The surface this binder covers on small ubiquitin-related modifier (SUMO) runs from a loop near the amino terminus, across several strands, to the side of a helix. It mixes charged side chains with hydrophobic patches.

The target's sequence is: MADEKPKEGVKTANNDLIHLKVAGQDGSVVQFKIKRHTPLSKLMKAYCEPQGLSMRQIRFRFDGQPINDTDTPAQVEMEDGDTIDVFQQQTGGVY

The starting binder, an antibody Fv, is: VH: QVQLQQSGPRLVRPSQTLSLTCAISGDSISNTSSDWNWIRQSPSRGLEWLGYTYYRSRWLNDYAVSVKSRITVNPDTSRNQFTLQLNSVTPEDTALYYCARSTSSGVFEYWGQGTLVTVSS VL: QSALTQPASVSGSPGQSITISCTGTSSDDDDLDYVSWYQQHPDKAPKVLLYYVTERPSGVSSRFSGSKSGNTASLTISGLQAEDQADYHCSSHYEFMGVVFGGGTKLTVL

Computed backbone of the complex, before any changes:
Amino acid sequence: MADEKPKEGVKTANNDLIHLKVAGQDGSVVQFKIKRHTPLSKLMKAYCEPQGLSMRQIRFRFDGQPINDTDTPAQVEMEDGDTIDVFQQQTGGVY
Amino acid sequence: QVQLQQSGPRLVRPSQTLSLTCAISGDSISNTSSDWNWIRQSPSRGLEWLGYTYYRSRWLNDYAVSVKSRITVNPDTSRNQFTLQLNSVTPEDTALYYCARSTSSGVFEYWGQGTLVTVSS
Amino acid sequence: QSALTQPASVSGSPGQSITISCTGTSSDDDDLDYVSWYQQHPDKAPKVLLYYVTERPSGVSSRFSGSKSGNTASLTISGLQAEDQADYHCSSHYEFMGVVFGGGTKLTVL
């Protein structure tokens, strides 16, 4: 369980901030630099609020998988330079 | 060894554009482990980060809120350099300008020699 | 206005230890995990002394050490020497705000 081999310095701490891109379906890209342990809900909020978008009507995906509010970059294994995709969602059971 | 060599004019008139260049040796501007920054220093405000450009599959930027409406940082891969362009300058933009290479965590490992730019009529 | 506050000046005598503080706001202690310290002599560019609060780059004397407690990071210089007379700057990376520098501290060696 705990694979605590001797480390080569503080490599994990050195990679604790990563660049992430958030790509809209219109081809737009907004970049963020965030800690690997920060809840991705903070990034989602930072993306939506300046644009007047509702987080309830926007879905975020990484490698095709939904991102949950409490997920962190470390937990979903994001690396520096990775892209999060944004999709509009039909809400309120419209259909 | 990584070295950063700055160039550009030292006197700029108010309302004009300040343009500076930082030439890189010992590293590639396309190095995906490096962020390419501009920082300025004045007696009244100390060191102030202005923004950077970097390459992660494409060229991207981020800028300090205080200058975001006026700043552009552009890479030039053919010359292995990057530029600062600051529009509509005022005397408040008088400062010693530095370029710097940093890690993603904002550790400024290498600095240019500095360029004192005076904004004055 | 800076999110990082440093004393404007400190002084000490050769052989003494001195400490320079870098205090953030009380809103998010995680922002101080990326504190770096820079030494700047007159007419020179800053030089990194410490990063990630405590880490020393190769070639930096072990007389320079760092720590963090709460919302304050500290640089300690032991065995003070005349050449330590310089300006000292802290910085940290703030998510969504970029890099912030402290106001700087002038160290005088008496």
């Amino acid at each position: 369980m705990a694979d605590e081999k001797p480390k080569e310095g503080v490599k994990t701490a050195n990679n604790d901030l990563i660049h992430l891109k958030v790509a809209g379906q219109d081809g737009s890209v907004v970049q963020f630099k965030i800690k690997r342990h920060t809840p991705l809900s903070k990034l989602m909020k930072a993306y939506c609020e300046p644009q007047g978008l509702s987080m309830r009507q926007i879905r975020f995906r990484f490698d095709g998988q939904p991102i949950n509010d409490t997920d962190t970059p470390a937990q979903v294994e994001m690396e520096d330079g990775d892209t999060i995709d944004v999709f509009q969602q039909q809400t309120g059971g419209v259909y | 060894q990584v070295q950063l060599q700055q160039s550009g004019p030292r006197l700029v008139r108010p309302s004009q554009t300040l343009s500076l260049t930082c030439a890189i040796s010992g590293d590639s501007i396309s190095n995906t482990s490096s962020d390419w920054n501009w920082i300025r220093q004045s007696p009244s405000r100390g060191l102030e980060w202005l923004g950077y450009t970097y390459y992660r599959s494409r060229w991207l930027n981020d800028y300090a809120v205080s200058v975001k409406s006026r700043i552009t940082v552009n890479p030039d891969t053919s010359r292995n350099q990057f530029t600062l362009q600051l529009n509509s300058v005022t005397p408040e933009d008088t400062a010693l300008y530095y370029c710097a290479r940093s890690t993603s965590s904002g550790v400024f490992e290498y600095w240019g020699q500095g360029t004192l730019v005076t904004v004055s009529s | 206005q800076s999110a990082l506050t440093q004393p404007a000046s400190v002084s000490g005598s050769p052989g003494q230890s001195i400490t320079i503080s870098c205090t953030g706001t009380s809103s998010d202690d995680d922002d101080l995990d990326y504190v770096s310290w820079y030494q700047q002599h007159p007419d020179k560019a800053p030089k990194v002394l410490l990063y990630y609060v405590t880490e020393r780059p190769s070639g930096v004397s072990s007389r320079f050490s760092g720590s963090k407690s709460g919302n304050t990071a500290s640089l300690t210089i032991s065995g003070l020497q005349a050449e330590d007379q310089a300006d000292y700057h802290c910085s940290s990376h703030y998510e969504f705000m970029g890099v912030v520098f402290g106001g700087g501290t002038k160290l005088t060696v008496l």

Binder residues carry VH or VL, unprefixed residues belong to the target, and numbering runs sequentially along each chain. All structures and binding effects here are computed, not measured, and may be mistaken.

VL H93, in CDR-L3, rests against L17 and K33. Does VL H93F raise, lower or preserve predicted binding? It raises it, and this candidate becomes the incumbent, the design that further mutations build on. Phenylalanine keeps both neighbours, and its nonpolar ring probably suits the leucine and the lysine's hydrocarbon stem better.

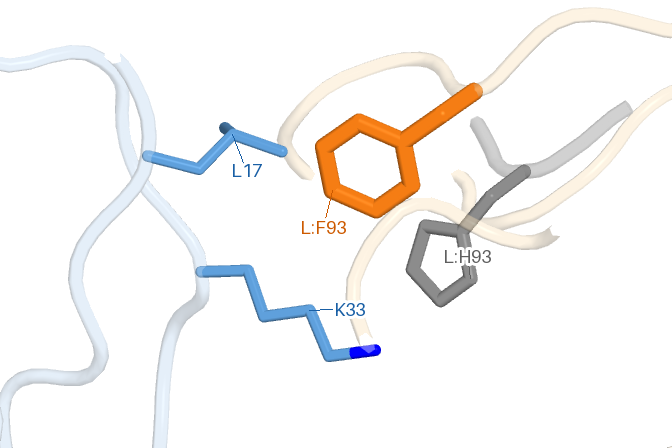
VL H93F beside L17 and K33, with the old side chain gray, the new one orange and target residues blue. The close-ups each come from a single predicted structure, whose polar contacts are dashed; a bond that most other predictions lack is treated as absent in the text.

VH V107 touches V10, while VL E95 lies along I34, K35 and T38, hydrogen bonding to T38 and the K35 backbone. Is VH V107I with VL E95G modelled as stronger, weaker or unchanged? Weaker. The binder sits differently, the isoleucine has no stable partner, and the glycine only grazes V30 and Q31. Losing the glutamate's bonds may matter, but the mutations are not separated.

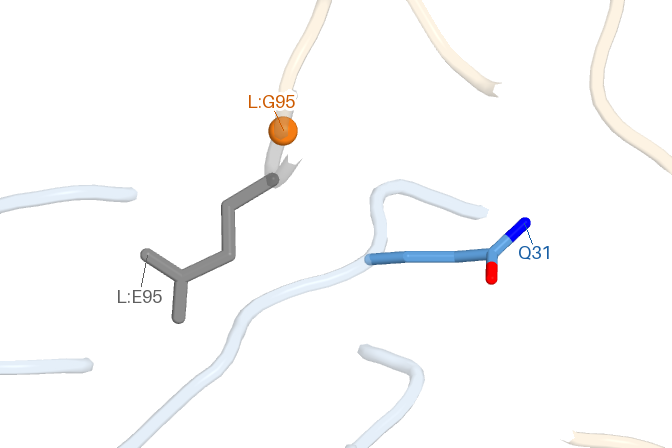
VL E95G near Q31, with the old binder laid onto the new pose.

Returning to the ring against L17 and K33, would you expect VL F93I to be favourable? The prediction is unfavourable. Isoleucine reaches the same pair, but the binder shifts and VH D35 loses its salt bridge to K33. Hydrophobicity alone seems insufficient without a flat ring.

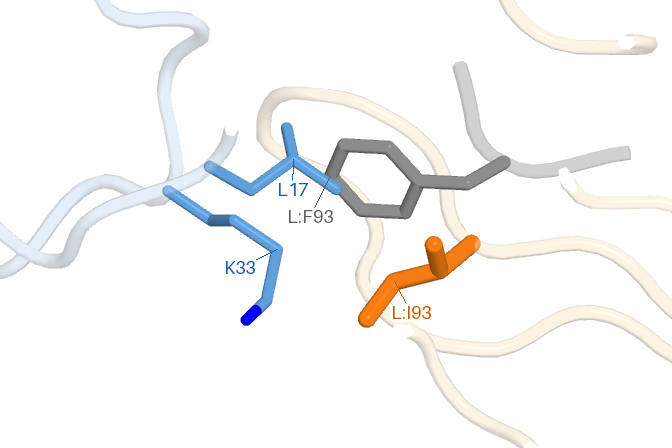
VL F93I beside L17 and K33.

VH R56 bonds to H19 and pairs with D80, and VL F96 nestles among F32, I34, K42, L43 and A46. What does VH R56L with VL F96L do to predicted binding? It lowers it sharply. No reliable placement emerges, so there are no new contacts to interpret.

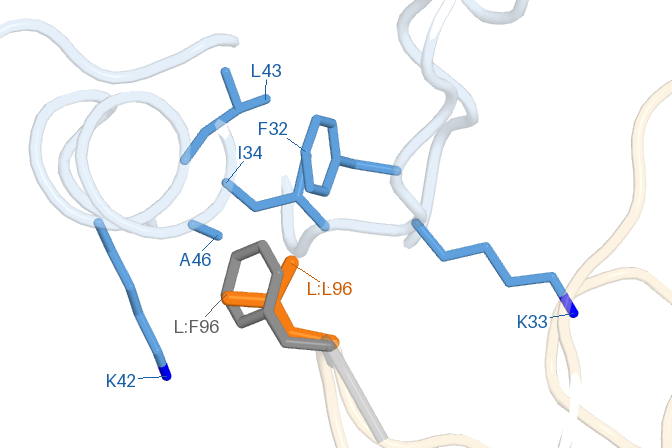
VL F96L with F32, I34, K42, L43 and A46.

VH S104, in CDR-H3, hydrogen bonds to K33 through its backbone. Where does VH S104P belong: stronger, weaker or unchanged? Essentially unchanged in the model, so the incumbent stays. Proline retains that bond and adds contact with H19, suggesting that the serine hydroxyl is dispensable.

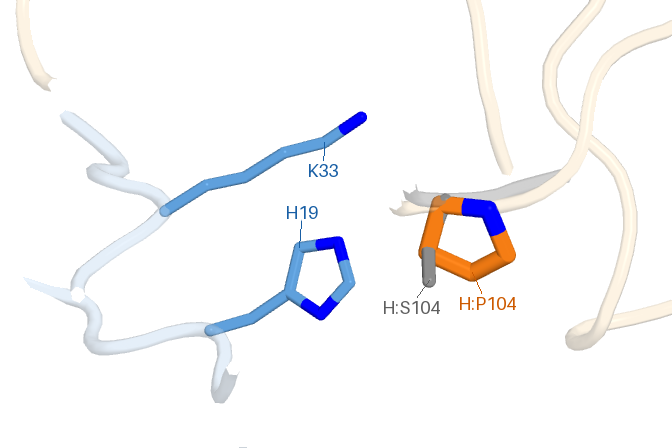
VH S104P beside H19 and K33.

Is VL F96L favourable on its own, replacing the ring lodged between the target's strand and helix? No, predicted binding falls. Leucine still meets F32, K42, L43 and A46 and gains a backbone bond to K33, but misses I34, probably filling the groove less fully. The milder loss implies that VH R56L added to the earlier pair's damage.

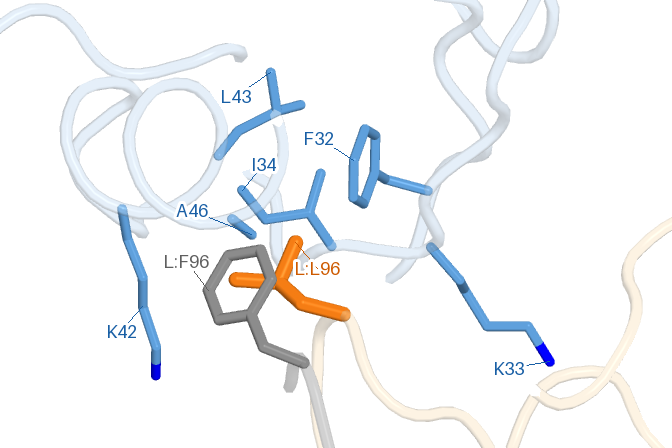
VL F96L among F32, K33, I34, K42, L43 and A46.

VH S104 has its backbone bond to K33, whereas VH G106 has no lasting contact. Do VH S104R and VH G106D together raise, lower or preserve computed binding? They raise it, and both join the incumbent. Arginine forms a salt bridge with D16 and touches D80, while aspartate meets L17 and takes over the K33 salt bridge from VH D35. Complementary charge is a plausible reason, though neither mutation can claim the gain alone.

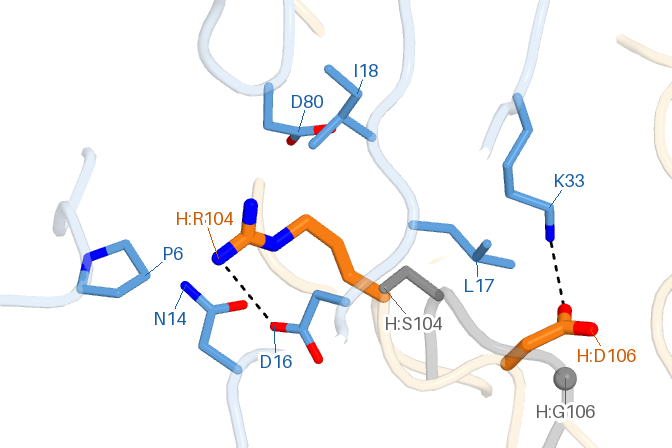
VH S104R and VH G106D with D16, L17, K33 and D80.

VH T32 merely brushes D80, and VL F96 fills the groove by F32 and L43. Does VH T32W with VL F96D make a stronger binder, a weaker one or neither? A weaker one, by prediction. The pose moves and neither new residue holds a contact. A carboxylate probably suits that greasy groove poorly, although the tryptophan may contribute.

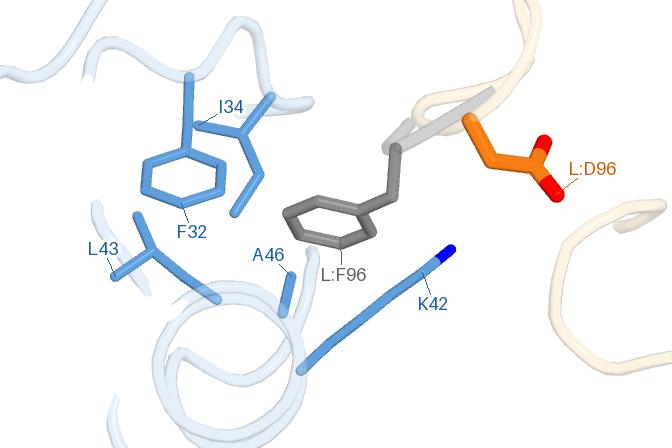
VL F96D with F32, I34, K42, L43 and A46.

Could you say whether VL E95W is favourable, given the glutamate's bonds to T38 and the K35 backbone? It is predicted to be highly unfavourable. The model finds no dependable pose. Presumably a bulky indole cannot reproduce the carboxylate's hydrogen bonding, which glycine also lacks.

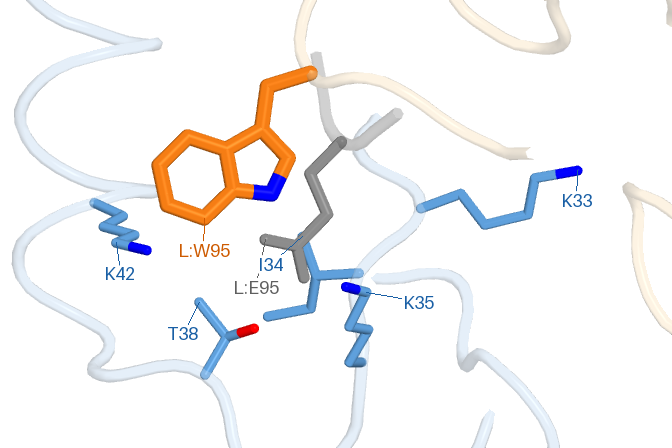
VL E95W laid onto the earlier design's pose, near I34, K35 and T38.

VH R56 now bonds to H19, to K21 through its own backbone, and to D80 by a salt bridge, also touching G81. Which way does VH R56Y move predicted binding? Far down. Tyrosine scarcely reaches D80. Like leucine, it lacks the positive charge that this site appears to need.

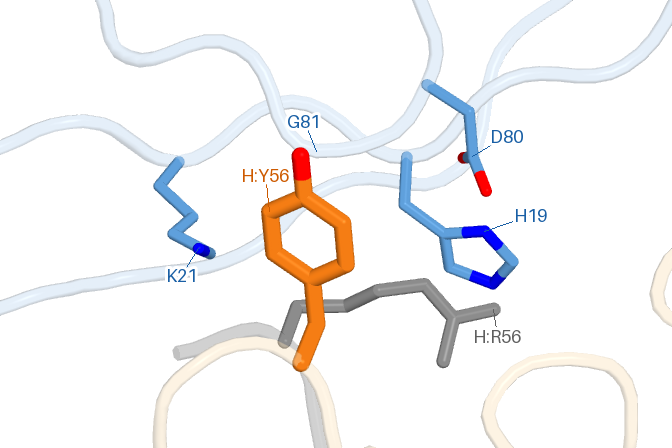
VH R56Y with H19, K21, D80 and G81.

VH Y52, also in CDR-H2, hydrogen bonds to H19 and leans on K33. How would you classify VH Y52W? As a much weaker binder in the model. Tryptophan stays against K33 but loses the H19 bond, and VH R104 loses its bridge to D16. Tyrosine's size and hydroxyl may both count.

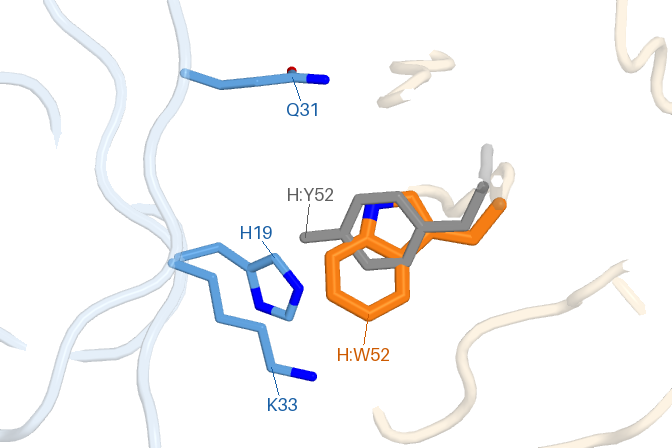
VH Y52W with H19, Q31 and K33.

Is VH Y52H, at the same site beside H19 and K33, favourable alongside VH S30F, where serine has no regular partner? No, predicted binding drops steeply. Histidine hardly meets K33, and phenylalanine stays unengaged. This fits a need for tyrosine, without clearing VH S30F of a share.

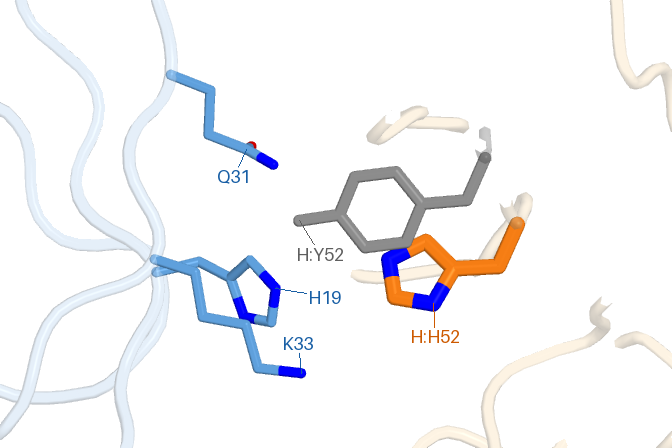
VH Y52H with H19, Q31 and K33.

VL M97, in CDR-L3, makes no persistent contact with the target. Does VL M97I raise, lower or preserve predicted binding? It raises it, and is carried forward in the new incumbent. Isoleucine makes no such contact either, so the contacts leave this gain unexplained.

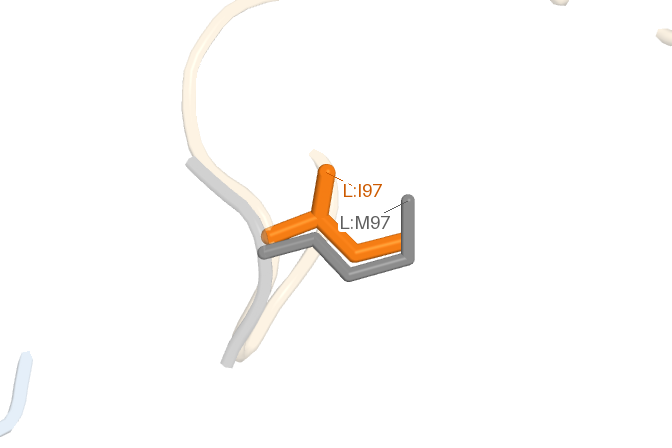
VL M97I, with no target residue close enough to draw.

VH R104 pairs with D16, touches D80, and bonds to L17 and K33. Is VH R104T stronger, weaker or unchanged? About unchanged by prediction, so arginine stays. Threonine lies against L17, I18 and H19 and keeps the backbone bond to K33. The D16 salt bridge thus looks replaceable, hinting that VH G106D matters in the earlier pair.

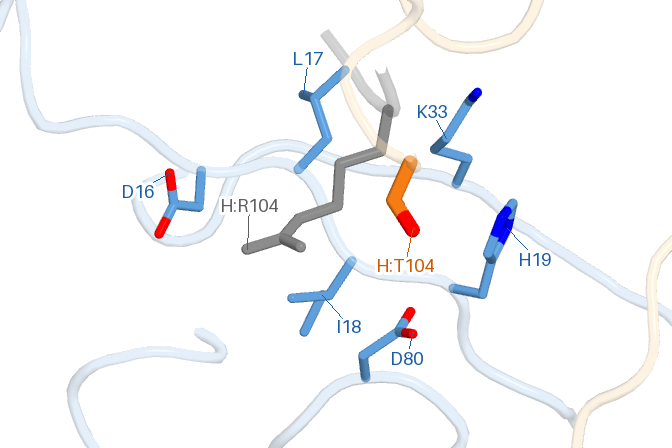
VH R104T with D16, L17, I18, H19 and K33.

VL P57, in CDR-L2, touches G9. Would you call VL P57V favourable? It is computed to be neutral, and is not kept. Valine also touches G9, so this peripheral contact seems undemanding, and the loss of the bridge from VL D31 to K35 carries no evident cost.

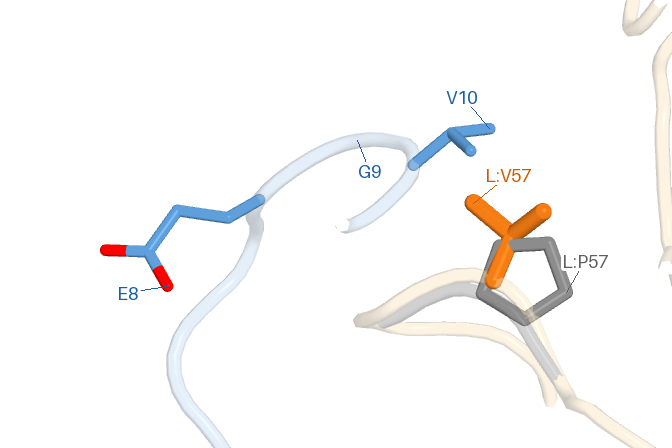
VL P57V beside E8, G9 and V10.

What happens to predicted binding with VH R104E, replacing the arginine that reaches D16 and D80? It falls greatly. Glutamate touches H19 and retains the backbone bond to K33, but sits near the negative D80, and the pose shifts. Since serine, proline and threonine are tolerated, repulsion is a likelier cause than losing arginine.

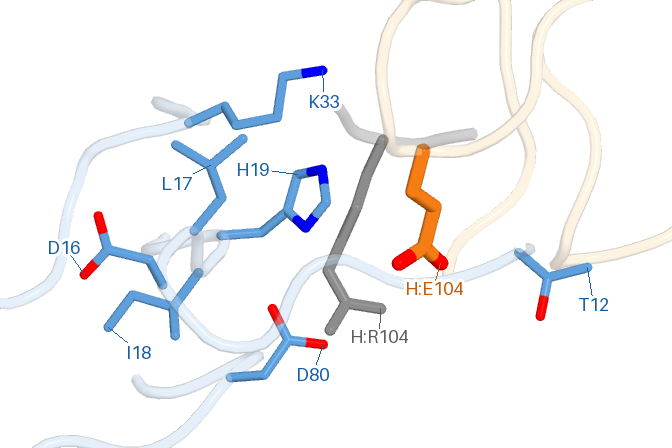
VH R104E with D16, H19, K33 and D80.

VH Y54 both packs against and hydrogen bonds to H19 and Q31. Is VH Y54R modelled as stronger, weaker or unchanged? Weaker. Arginine bonds to both but no longer packs against Q31, and the binder shifts, costing VH Y52 its packing. The ring apparently gives support that hydrogen bonds cannot replace.

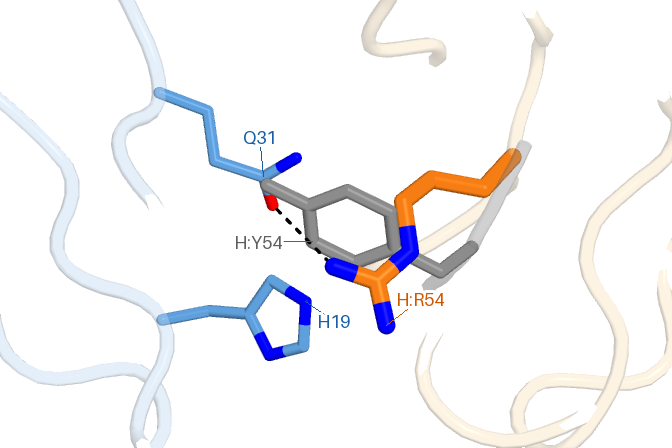
VH Y54R beside H19 and Q31.

The best candidate overall carries VH S104R, VH G106D, VL H93F and VL M97I, and is predicted to bind far better than the start. Its sequence is: VH: QVQLQQSGPRLVRPSQTLSLTCAISGDSISNTSSDWNWIRQSPSRGLEWLGYTYYRSRWLNDYAVSVKSRITVNPDTSRNQFTLQLNSVTPEDTALYYCARSTRSDVFEYWGQGTLVTVSS VL: QSALTQPASVSGSPGQSITISCTGTSSDDDDLDYVSWYQQHPDKAPKVLLYYVTERPSGVSSRFSGSKSGNTASLTISGLQAEDQADYHCSSFYEFIGVVFGGGTKLTVL

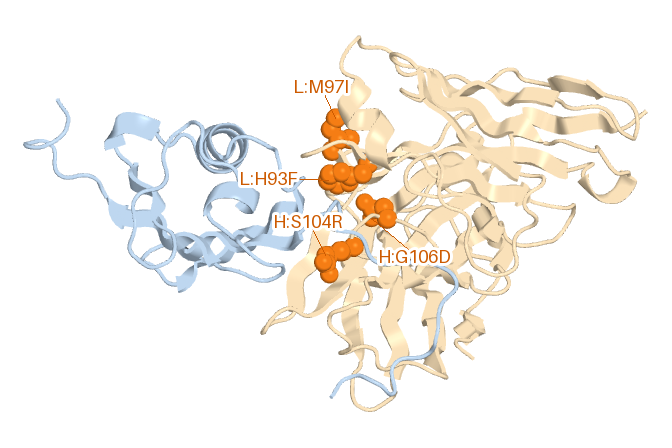
The final complex, target pale blue and binder pale orange, with side chains that differ from the start as orange spheres.

What, then, does this target want? In CDR-L3, the predictions favour phenylalanine at VL 93 against L17 and K33, glutamate at VL 95 bonding to K35 and T38, and phenylalanine at VL 96 in the hydrophobic groove. Isoleucine is preferred at VL 97, for unclear reasons. In CDR-H2, they favour tyrosines at VH 52 and VH 54 over H19, Q31 and K33, with arginine at VH 56 facing D80. In CDR-H3, they favour aspartate at VH 106 near K33, accompanied by arginine or threonine at VH 104.

They argue against negative charge at VH 104 and probably in the groove, against removing the charged partners at VH 56 and VL 95, and against trading the interface's well-fitted rings for side chains of another shape.